# Editing a minibinder against Microbispora phosphoglycerate mutase

The surface this binder covered on Microbispora phosphoglycerate mutase included a largely hydrophobic pocket, a neighboring helical stretch rich in glutamate and arginine, and a helix and loop toward each end of the chain.

Target sequence: MEEITAVRHGESTANAASARAVRDDLAVRIDGRDADIGLSGRGREQAAAVGHLLAGLPDDALPQSVWCSPYQRARLTWEIAREGLRAAGRPLPAERVDDRLRDRVLGVFELLTPRAIEERFPAERREMERIGLPFYRPPGGESFADVSVRIREVLDDAGTAEAGRRVLVVAHDAVVLLIRHVLGGGTPDDVGRIFGYGQVANGSISRWRRRGGRMDLVSFGDTGHLPPEIVT

Starting binder, 83 residues: MESFATRILEKLRRDPEFRRRVKAFLRRPQSADAQRRFFRQLVDEAVRRGDFSEEEGRRLLREVQWYLFIDPELVRVFLELLA

The predicted pose of the binder on its target:
Amino acid sequence: MEEITAVRHGESTANAASARAVRDDLAVRIDGRDADIGLSGRGREQAAAVGHLLAGLPDDALPQSVWCSPYQRARLTWEIAREGLRAAGRPLPAERVDDRLRDRVLGVFELLTPRAIEERFPAERREMERIGLPFYRPPGGESFADVSVRIREVLDDAGTAEAGRRVLVVAHDAVVLLIRHVLGGGTPDDVGRIFGYGQVANGSISRWRRRGGRMDLVSFGDTGHLPPEIVT
Amino acid sequence: MESFATRILEKLRRDPEFRRRVKAFLRRPQSADAQRRFFRQLVDEAVRRGDFSEEEGRRLLREVQWYLFIDPELVRVFLELLA
């Protein structure tokens, strides 16, 4: 790959509901299936802003290929952004969906608010404290270290399949953090470093460019294309 | 009734100095580690002043770990309640 641009999906209805539940101190389960959660109205605006940014790029900076998470919030984000390219008459990239770009799987914690997890699974809090935040796996779920392994695998495959090309990745905050970790030479053992990398807002853009044998970070979590009032 | 975390946050919120510091901190994007360290500083100060017991402070910091695990952005939502 010559370039990687990583986009975190726009605000989901689950993102908005989780924030409300924390504000209201609610122990609830958000309805639905995680993979099927769509975008909020604000999330659609963020996706359109991504599309506008991409449509304004020079021809030699346009993505040539898109690798998208299978989760609906990521697919909808790309679909809305793609419409911006199409409406501006720009070439559309080749599209691929790759399951390894899915969000971190939380198993029995999926769609539970923090208070609901504490009420239903108090023993798991002790396990997380014992094992450590980056390495703890909820039952049926993944640690951040687990996700880093599959992100390395997908980046290796994309490096072969997209040699010399500009690639757009549309995925999730954990995925963007872990792309930075892997491309920066990080390992599963030091994955806890991702918590110091910075904020990955909904619809933010992070970019890497090839320099010799390495992918150099150009920008991380950039929100300059988003109206300030819709940054989440 | 409100959770333990909410009761403790209410006590912190009543201090205008902590509220001003939280507002200043939140004016810029912050990493999850920066938010955790900042929140820990506020709690440790409150414990030293006698606003909470050491055990209350430790319990609150443990509850924030769930926010970090599930979605680090929820720590920001939690800090916003103090402002």

Binder helix 4 put F69 in the pocket and W66 beside it, helix 5 lay along target S18 to R23, and the start of helix 3 met target F195. All structures and binding outcomes here were predicted by computer, and none was measured. Edits name binder residues, and each design was built on and compared with the baseline, the best design up to that point.

## Design 1

The edits were D33→E + Y67→K + E73→I + L74→R. D33 had gripped target F195 and G196, Y67 touched P114, E73 hydrogen-bonded to Q199, and L74 lay against S18, V22 and P114. Predicted affinity stood far below the baseline's. No reliable pose emerged, though putting two positive charges on the nonpolar patch around target P114 was a plausible cause.

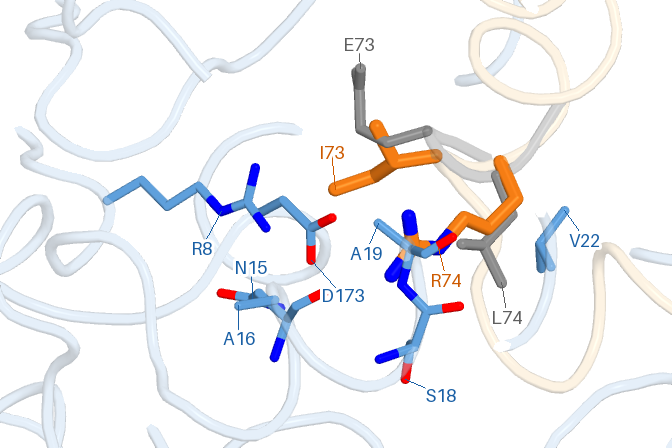
L74→R + E73→I overlaid on the baseline pose near target S18, V22 and D173, with old side chains gray, new ones orange and target residues blue. Each close-up shows one of several predicted models, with close polar atoms joined by dashes; a bond that most other predictions lack is treated as absent in the text.

## Design 2

Next came A32→E + R62→N + F78→E + L81→F. A32 had contacted target F195, R62 formed a salt bridge with E129, and F78 and L81 rested on V22 and R23. The modeled complex was severely destabilized. The binder could not be placed with confidence; the new glutamates may have suited their nonpolar neighbors poorly.

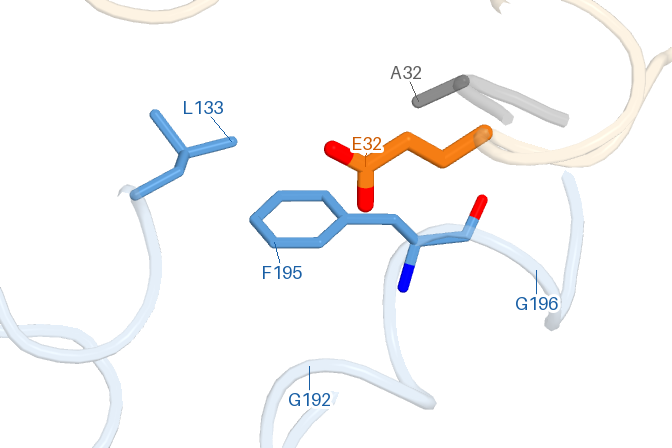
A32→E overlaid on the baseline pose near target L133, F195 and G196.

## Design 3

This design combined E2→N + A32→L + D33→E + F69→Q. E2 had grazed target D25, A32 and D33 bonded to F195's backbone, and F69 filled the pocket lined by R104, L106, F109, M128, L133, Y136, P138 and F144. Predicted binding was worse. The F195 bonds survived, but Q69 reached only target M128 and the backbone of L133, so an underfilled pocket was the likeliest cost.

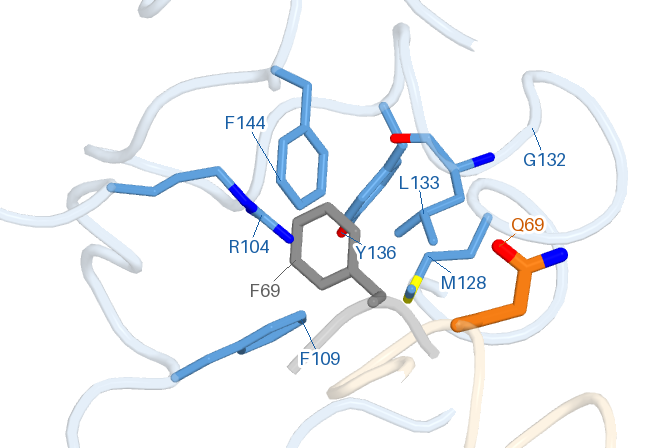
F69→Q among target F109, M128, L133 and Y136.

## Design 4

R62→N + Y67→I + I70→F + F78→N changed the partner of target E129 and three residues covering target P114, I117 and V22. Together they sharply reduced predicted binding. Without a trustworthy pose, crowding by the larger F70 remained only a guess.

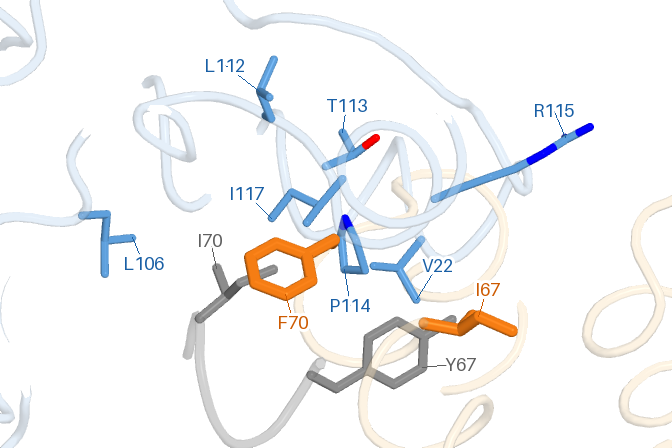
I70→F + Y67→I overlaid on the baseline pose near target V22, P114 and I117.

## Design 5

In D33→N + L68→F + L81→Q, the old residues had touched target F195 and G196, L133, and R23, respectively. The edits appeared to boost binding in the model, and this became the baseline. N33 kept the backbone bond to target F195, Q81 stayed on R23, and F68 made no lasting contact. Binder W66 gained packing against target P114, E118 and Y136, so the benefit may have been indirect.

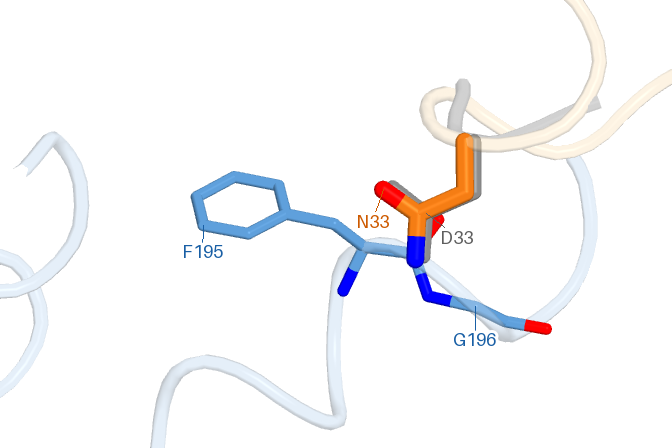
D33→N beside target F195 and G196.

## Design 6

The edits were W66→F + F69→H + E73→L. W66 had spread across target residues including I117 and M128 and hydrogen-bonded to E118, F69 occupied the pocket, and E73 bonded to Q199. Predicted affinity went down steeply. The binder adopted a different pose, with F66 against target L177 and V200 and H69 bonded to R8 and D173. Changing both aromatic anchors probably undermined the original arrangement.

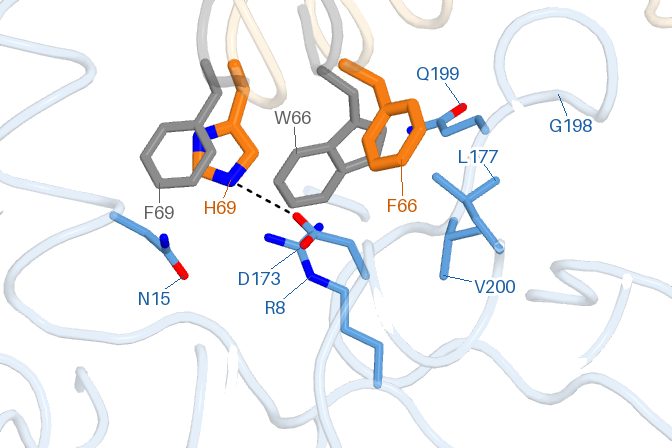
W66→F + F69→H near target R8, D173 and L177, with the old binder overlaid on the new pose.

## Design 7

Before A5→M + P29→I + E73→S, A5 had no regular partner, while P29 and E73 both met target Q199. Computed affinity fell below the baseline's. M5 reached target D25, but both Q199 contacts went, as did the hydrogen bonds from binder T6 to D25 and binder A32 to F195. Those losses probably outweighed the new packing.

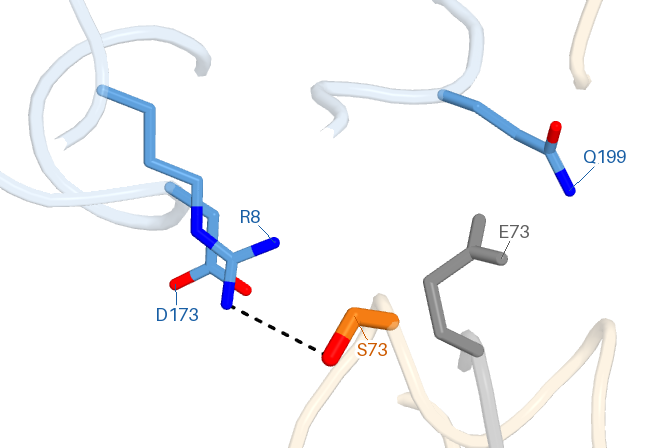
E73→S near target R8, D173 and Q199.

## Design 8

S31→D + F69→W + Q81→R altered the pocket residue and the contacts with target G196 and R23. When modeled, the complex was destabilized. W69 kept most pocket contacts, gaining target L106 but losing F144, while R81 bonded to the backbone of V22. The larger indole may have seated less well, though the contacts did not clearly explain the loss.

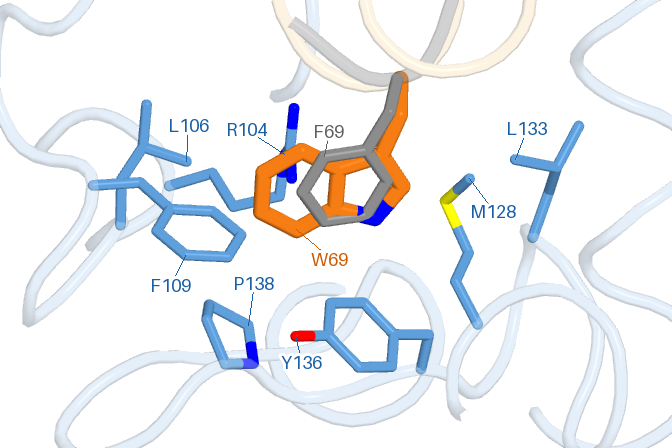
F69→W among target R104, L106, F109 and Y136.

## Design 9

This design carried R36→K + Y67→W. R36 had only brushed target L133, whereas Y67 lay on V22 and P114. Predicted binding was much worse. K36 had no stable partner, W67 retained only target P114, and binder F69 and L74 lost F144 and P114, respectively. The bulkier ring may have disturbed its neighbors' seating.

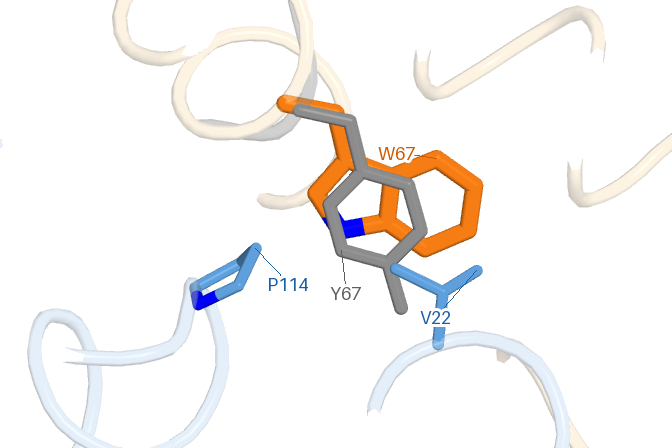
Y67→W beside target V22 and P114.

## Design 10

W66→Y + F78→A replaced one ring with broad contacts around target I117 and another that skimmed V22. The pair greatly reduced expected binding. There was no dependable pose to explain why. With so little target contact, F78 may have mattered to the binder's own fold.

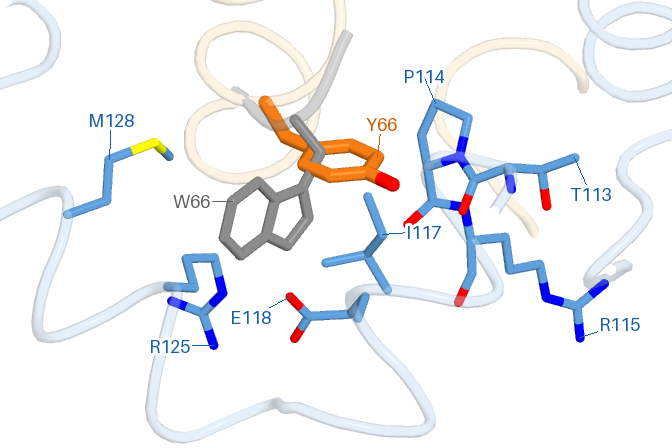
W66→Y overlaid on the baseline pose near target I117, E118 and R125.

## Design 11

The edits were Q65→D + I70→V + L74→F. Q65 had hydrogen-bonded to target E129, I70 touched I117, and L74 covered S18, V22 and P114. Modeled binding appeared badly compromised. F74 kept the same partners, but V70 shifted to target P114, D65 left E129, and binder F69 lost M128. An acid facing target E129 was plausibly part of the trouble.

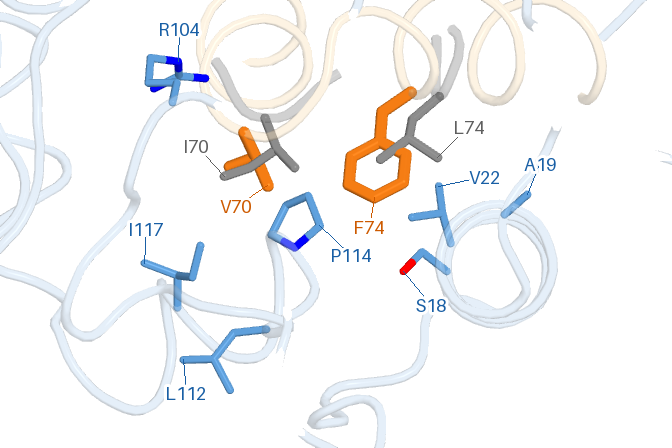
L74→F + I70→V near target S18, V22, P114 and I117.

## Design 12

Next was A32→V + R62→K + I70→T + D71→N. A32 and I70 had rested on target F195 and I117, while R62 and D71 sat near like charges, R125 and D173. Predicted affinity went down. V32 preserved its contacts, but T70 only grazed its surroundings and binder F69 lost target F144. Weaker hydrophobic packing probably outweighed any relief from neutralizing D71.

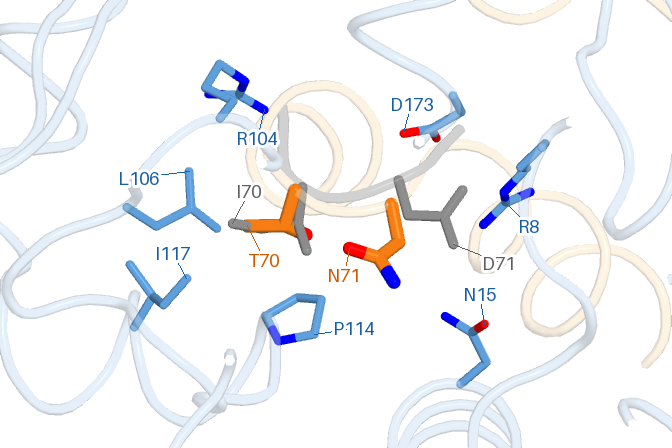
I70→T + D71→N near target N15, P114, I117 and D173.

## Design 13

This design combined S31→N + N33→D + R62→S + W66→I. S31 and N33 had touched target G196, R62 lay against R125, and W66 covered its broad patch. Predicted affinity stood above the baseline's, and all four edits were carried forward. N31 and D33 both hydrogen-bonded to the backbone of target G196, S62 bonded to R125 and E129, and I66 retained P114, I117, E118 and R125. Added hydrogen bonds and reduced repulsion may have more than covered the smaller footprint.

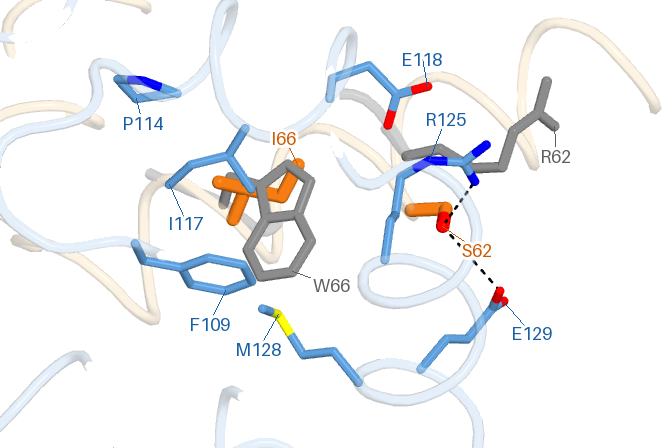
W66→I + R62→S near target I117, E118, R125 and E129.

## Design 14

The edits were M1→Q + P29→W + N31→F + F69→Y. M1's backbone had bonded to target R115, P29 brushed Q199, N31 bonded to G196, and F69 held the pocket. The modeled complex was strongly destabilized. No convincing pose remained, leaving both the bulky loop residues and the pocket hydroxyl as suspects.

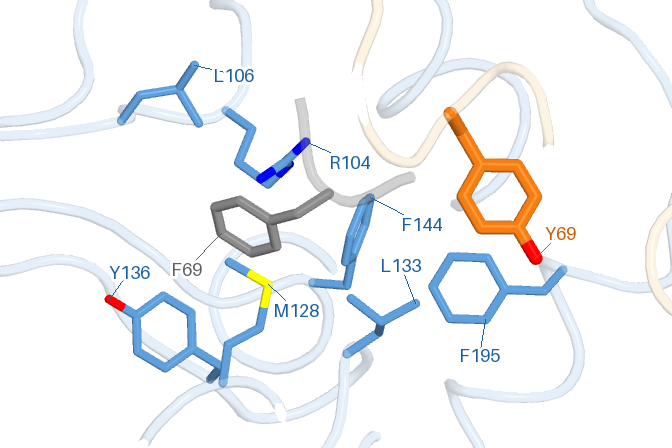
F69→Y overlaid on the baseline pose among target R104, M128, Y136 and F144.

## Design 15

Before E63→Q + I66→W + L74→H, E63 and I66 had both met target E118 and R125, and L74 lay on S18, V22 and P114. Computed binding was worse. W66 recovered its wide contacts and H74 hydrogen-bonded to target S18, while binder S3 lost its backbone bond to D25. Histidine may have been too polar for leucine's site, and the broader packing at 66 did not rescue the design.

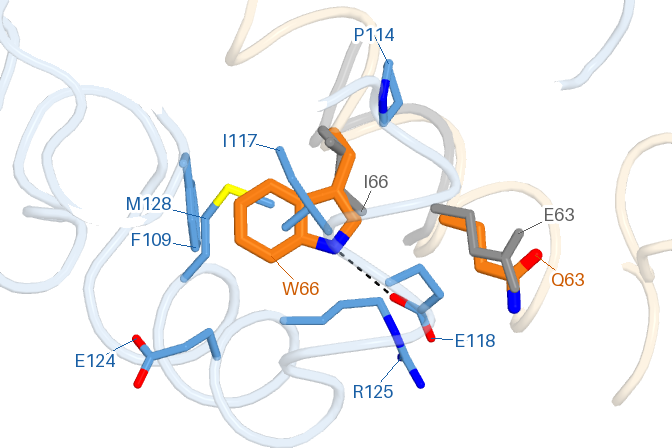
I66→W + E63→Q near target F109, E118, R125 and M128.

## Design 16

Here the edits were E2→K + Y67→T + F69→Y + V77→H. E2 had been peripheral, Y67 touched target V22 and P114, F69 sat in the pocket, and V77 met A19, V22 and R23. The set reduced predicted binding substantially. Y69 kept its packing and added hydrogen bonds to target R104, Y136 and E142, but T67 lost V22 and H77 lost R23. That lost packing, or the cost of burying a hydroxyl, may have dominated.

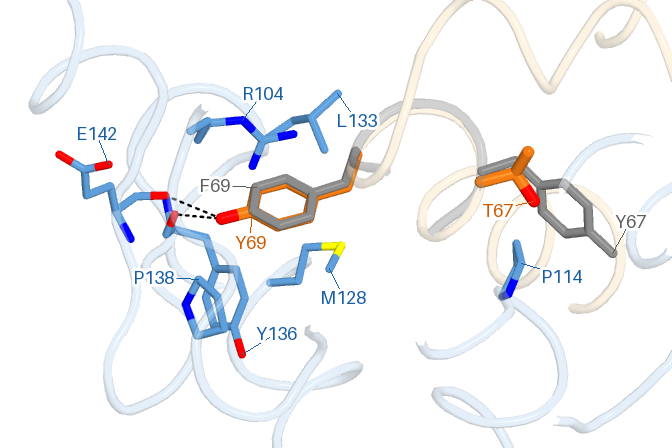
F69→Y + Y67→T near target R104, P114, Y136 and E142.

## Design 17

E73→N + Q81→R changed a glutamate that by now scarcely reached target Q199 and a glutamine resting on R23. The pair appeared to boost predicted binding and became the baseline. N73 had no persistent contact, while R81 kept target R23 and bonded to the backbone of V22. That bond may have helped, as may removing an acid near target D173. Design 8 had the same bond and lost, so it guaranteed nothing.

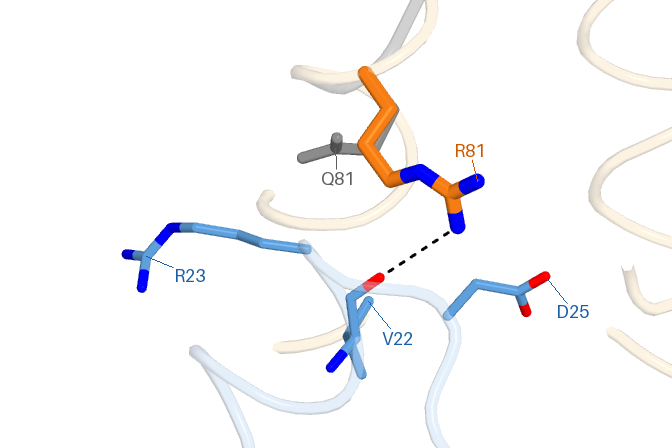
Q81→R beside target V22, R23 and D25.

## Design 18

The edits were S3→N + A32→V + R58→H + E63→N. S3 had held target D25 through backbone and side chain, A32 met F195, R58 had no firm partner, and E63 lay against E118 and R125. Predicted affinity dropped. H58 bonded to target E129 and N63 to E118 and R125, but the binder's backbone bonds to D25 and R115 disappeared. A loosened N-terminus may have cost more than helix 4 gained.

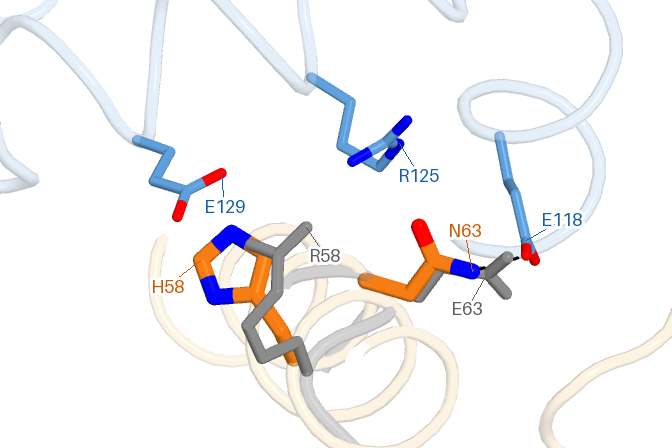
E63→N + R58→H near target E118, R125 and E129.

## What this target wants from a binder

Design 17 was the best overall, with a confidently modeled interface and predicted binding far better than at the start. Its net edits were S31→N + R62→S + W66→I + L68→F + E73→N + L81→R.

Final sequence: MESFATRILEKLRRDPEFRRRVKAFLRRPQNADAQRRFFRQLVDEAVRRGDFSEEEGRRLLSEVQIYFFIDPNLVRVFLERLA

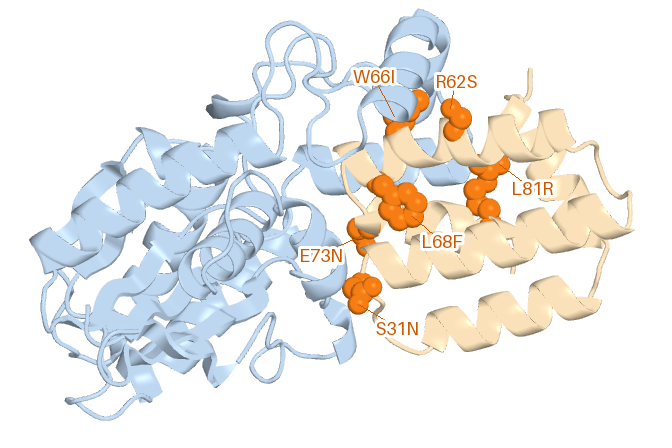
The final complex, with the target pale blue, the binder pale orange and side chains that differ from the start as orange spheres.

Because edits always came in groups, the preferences at single positions remained inferences. The predictions favored a close-fitting hydrophobic center on the binder: F69 in the pocket, I70 on target F109 and I117, and Y67, L74 and V77 around target V22. Position 66 accommodated tryptophan or isoleucine.

Around that center, they favored polar side chains with hydrogen-bond partners: binder N31 and D33 at target G196, S62 between target R125 and E129, S3 and T6 at target D25, and R81 at the backbone of target V22. The best design also kept small A32 against target F195 and had a neutral residue at 73.

The changes to avoid, by these predictions, were resizing the central side chains or making them more polar. Every design that replaced binder Y67, F69, I70 or L74 lost ground, even when it gained hydrogen bonds.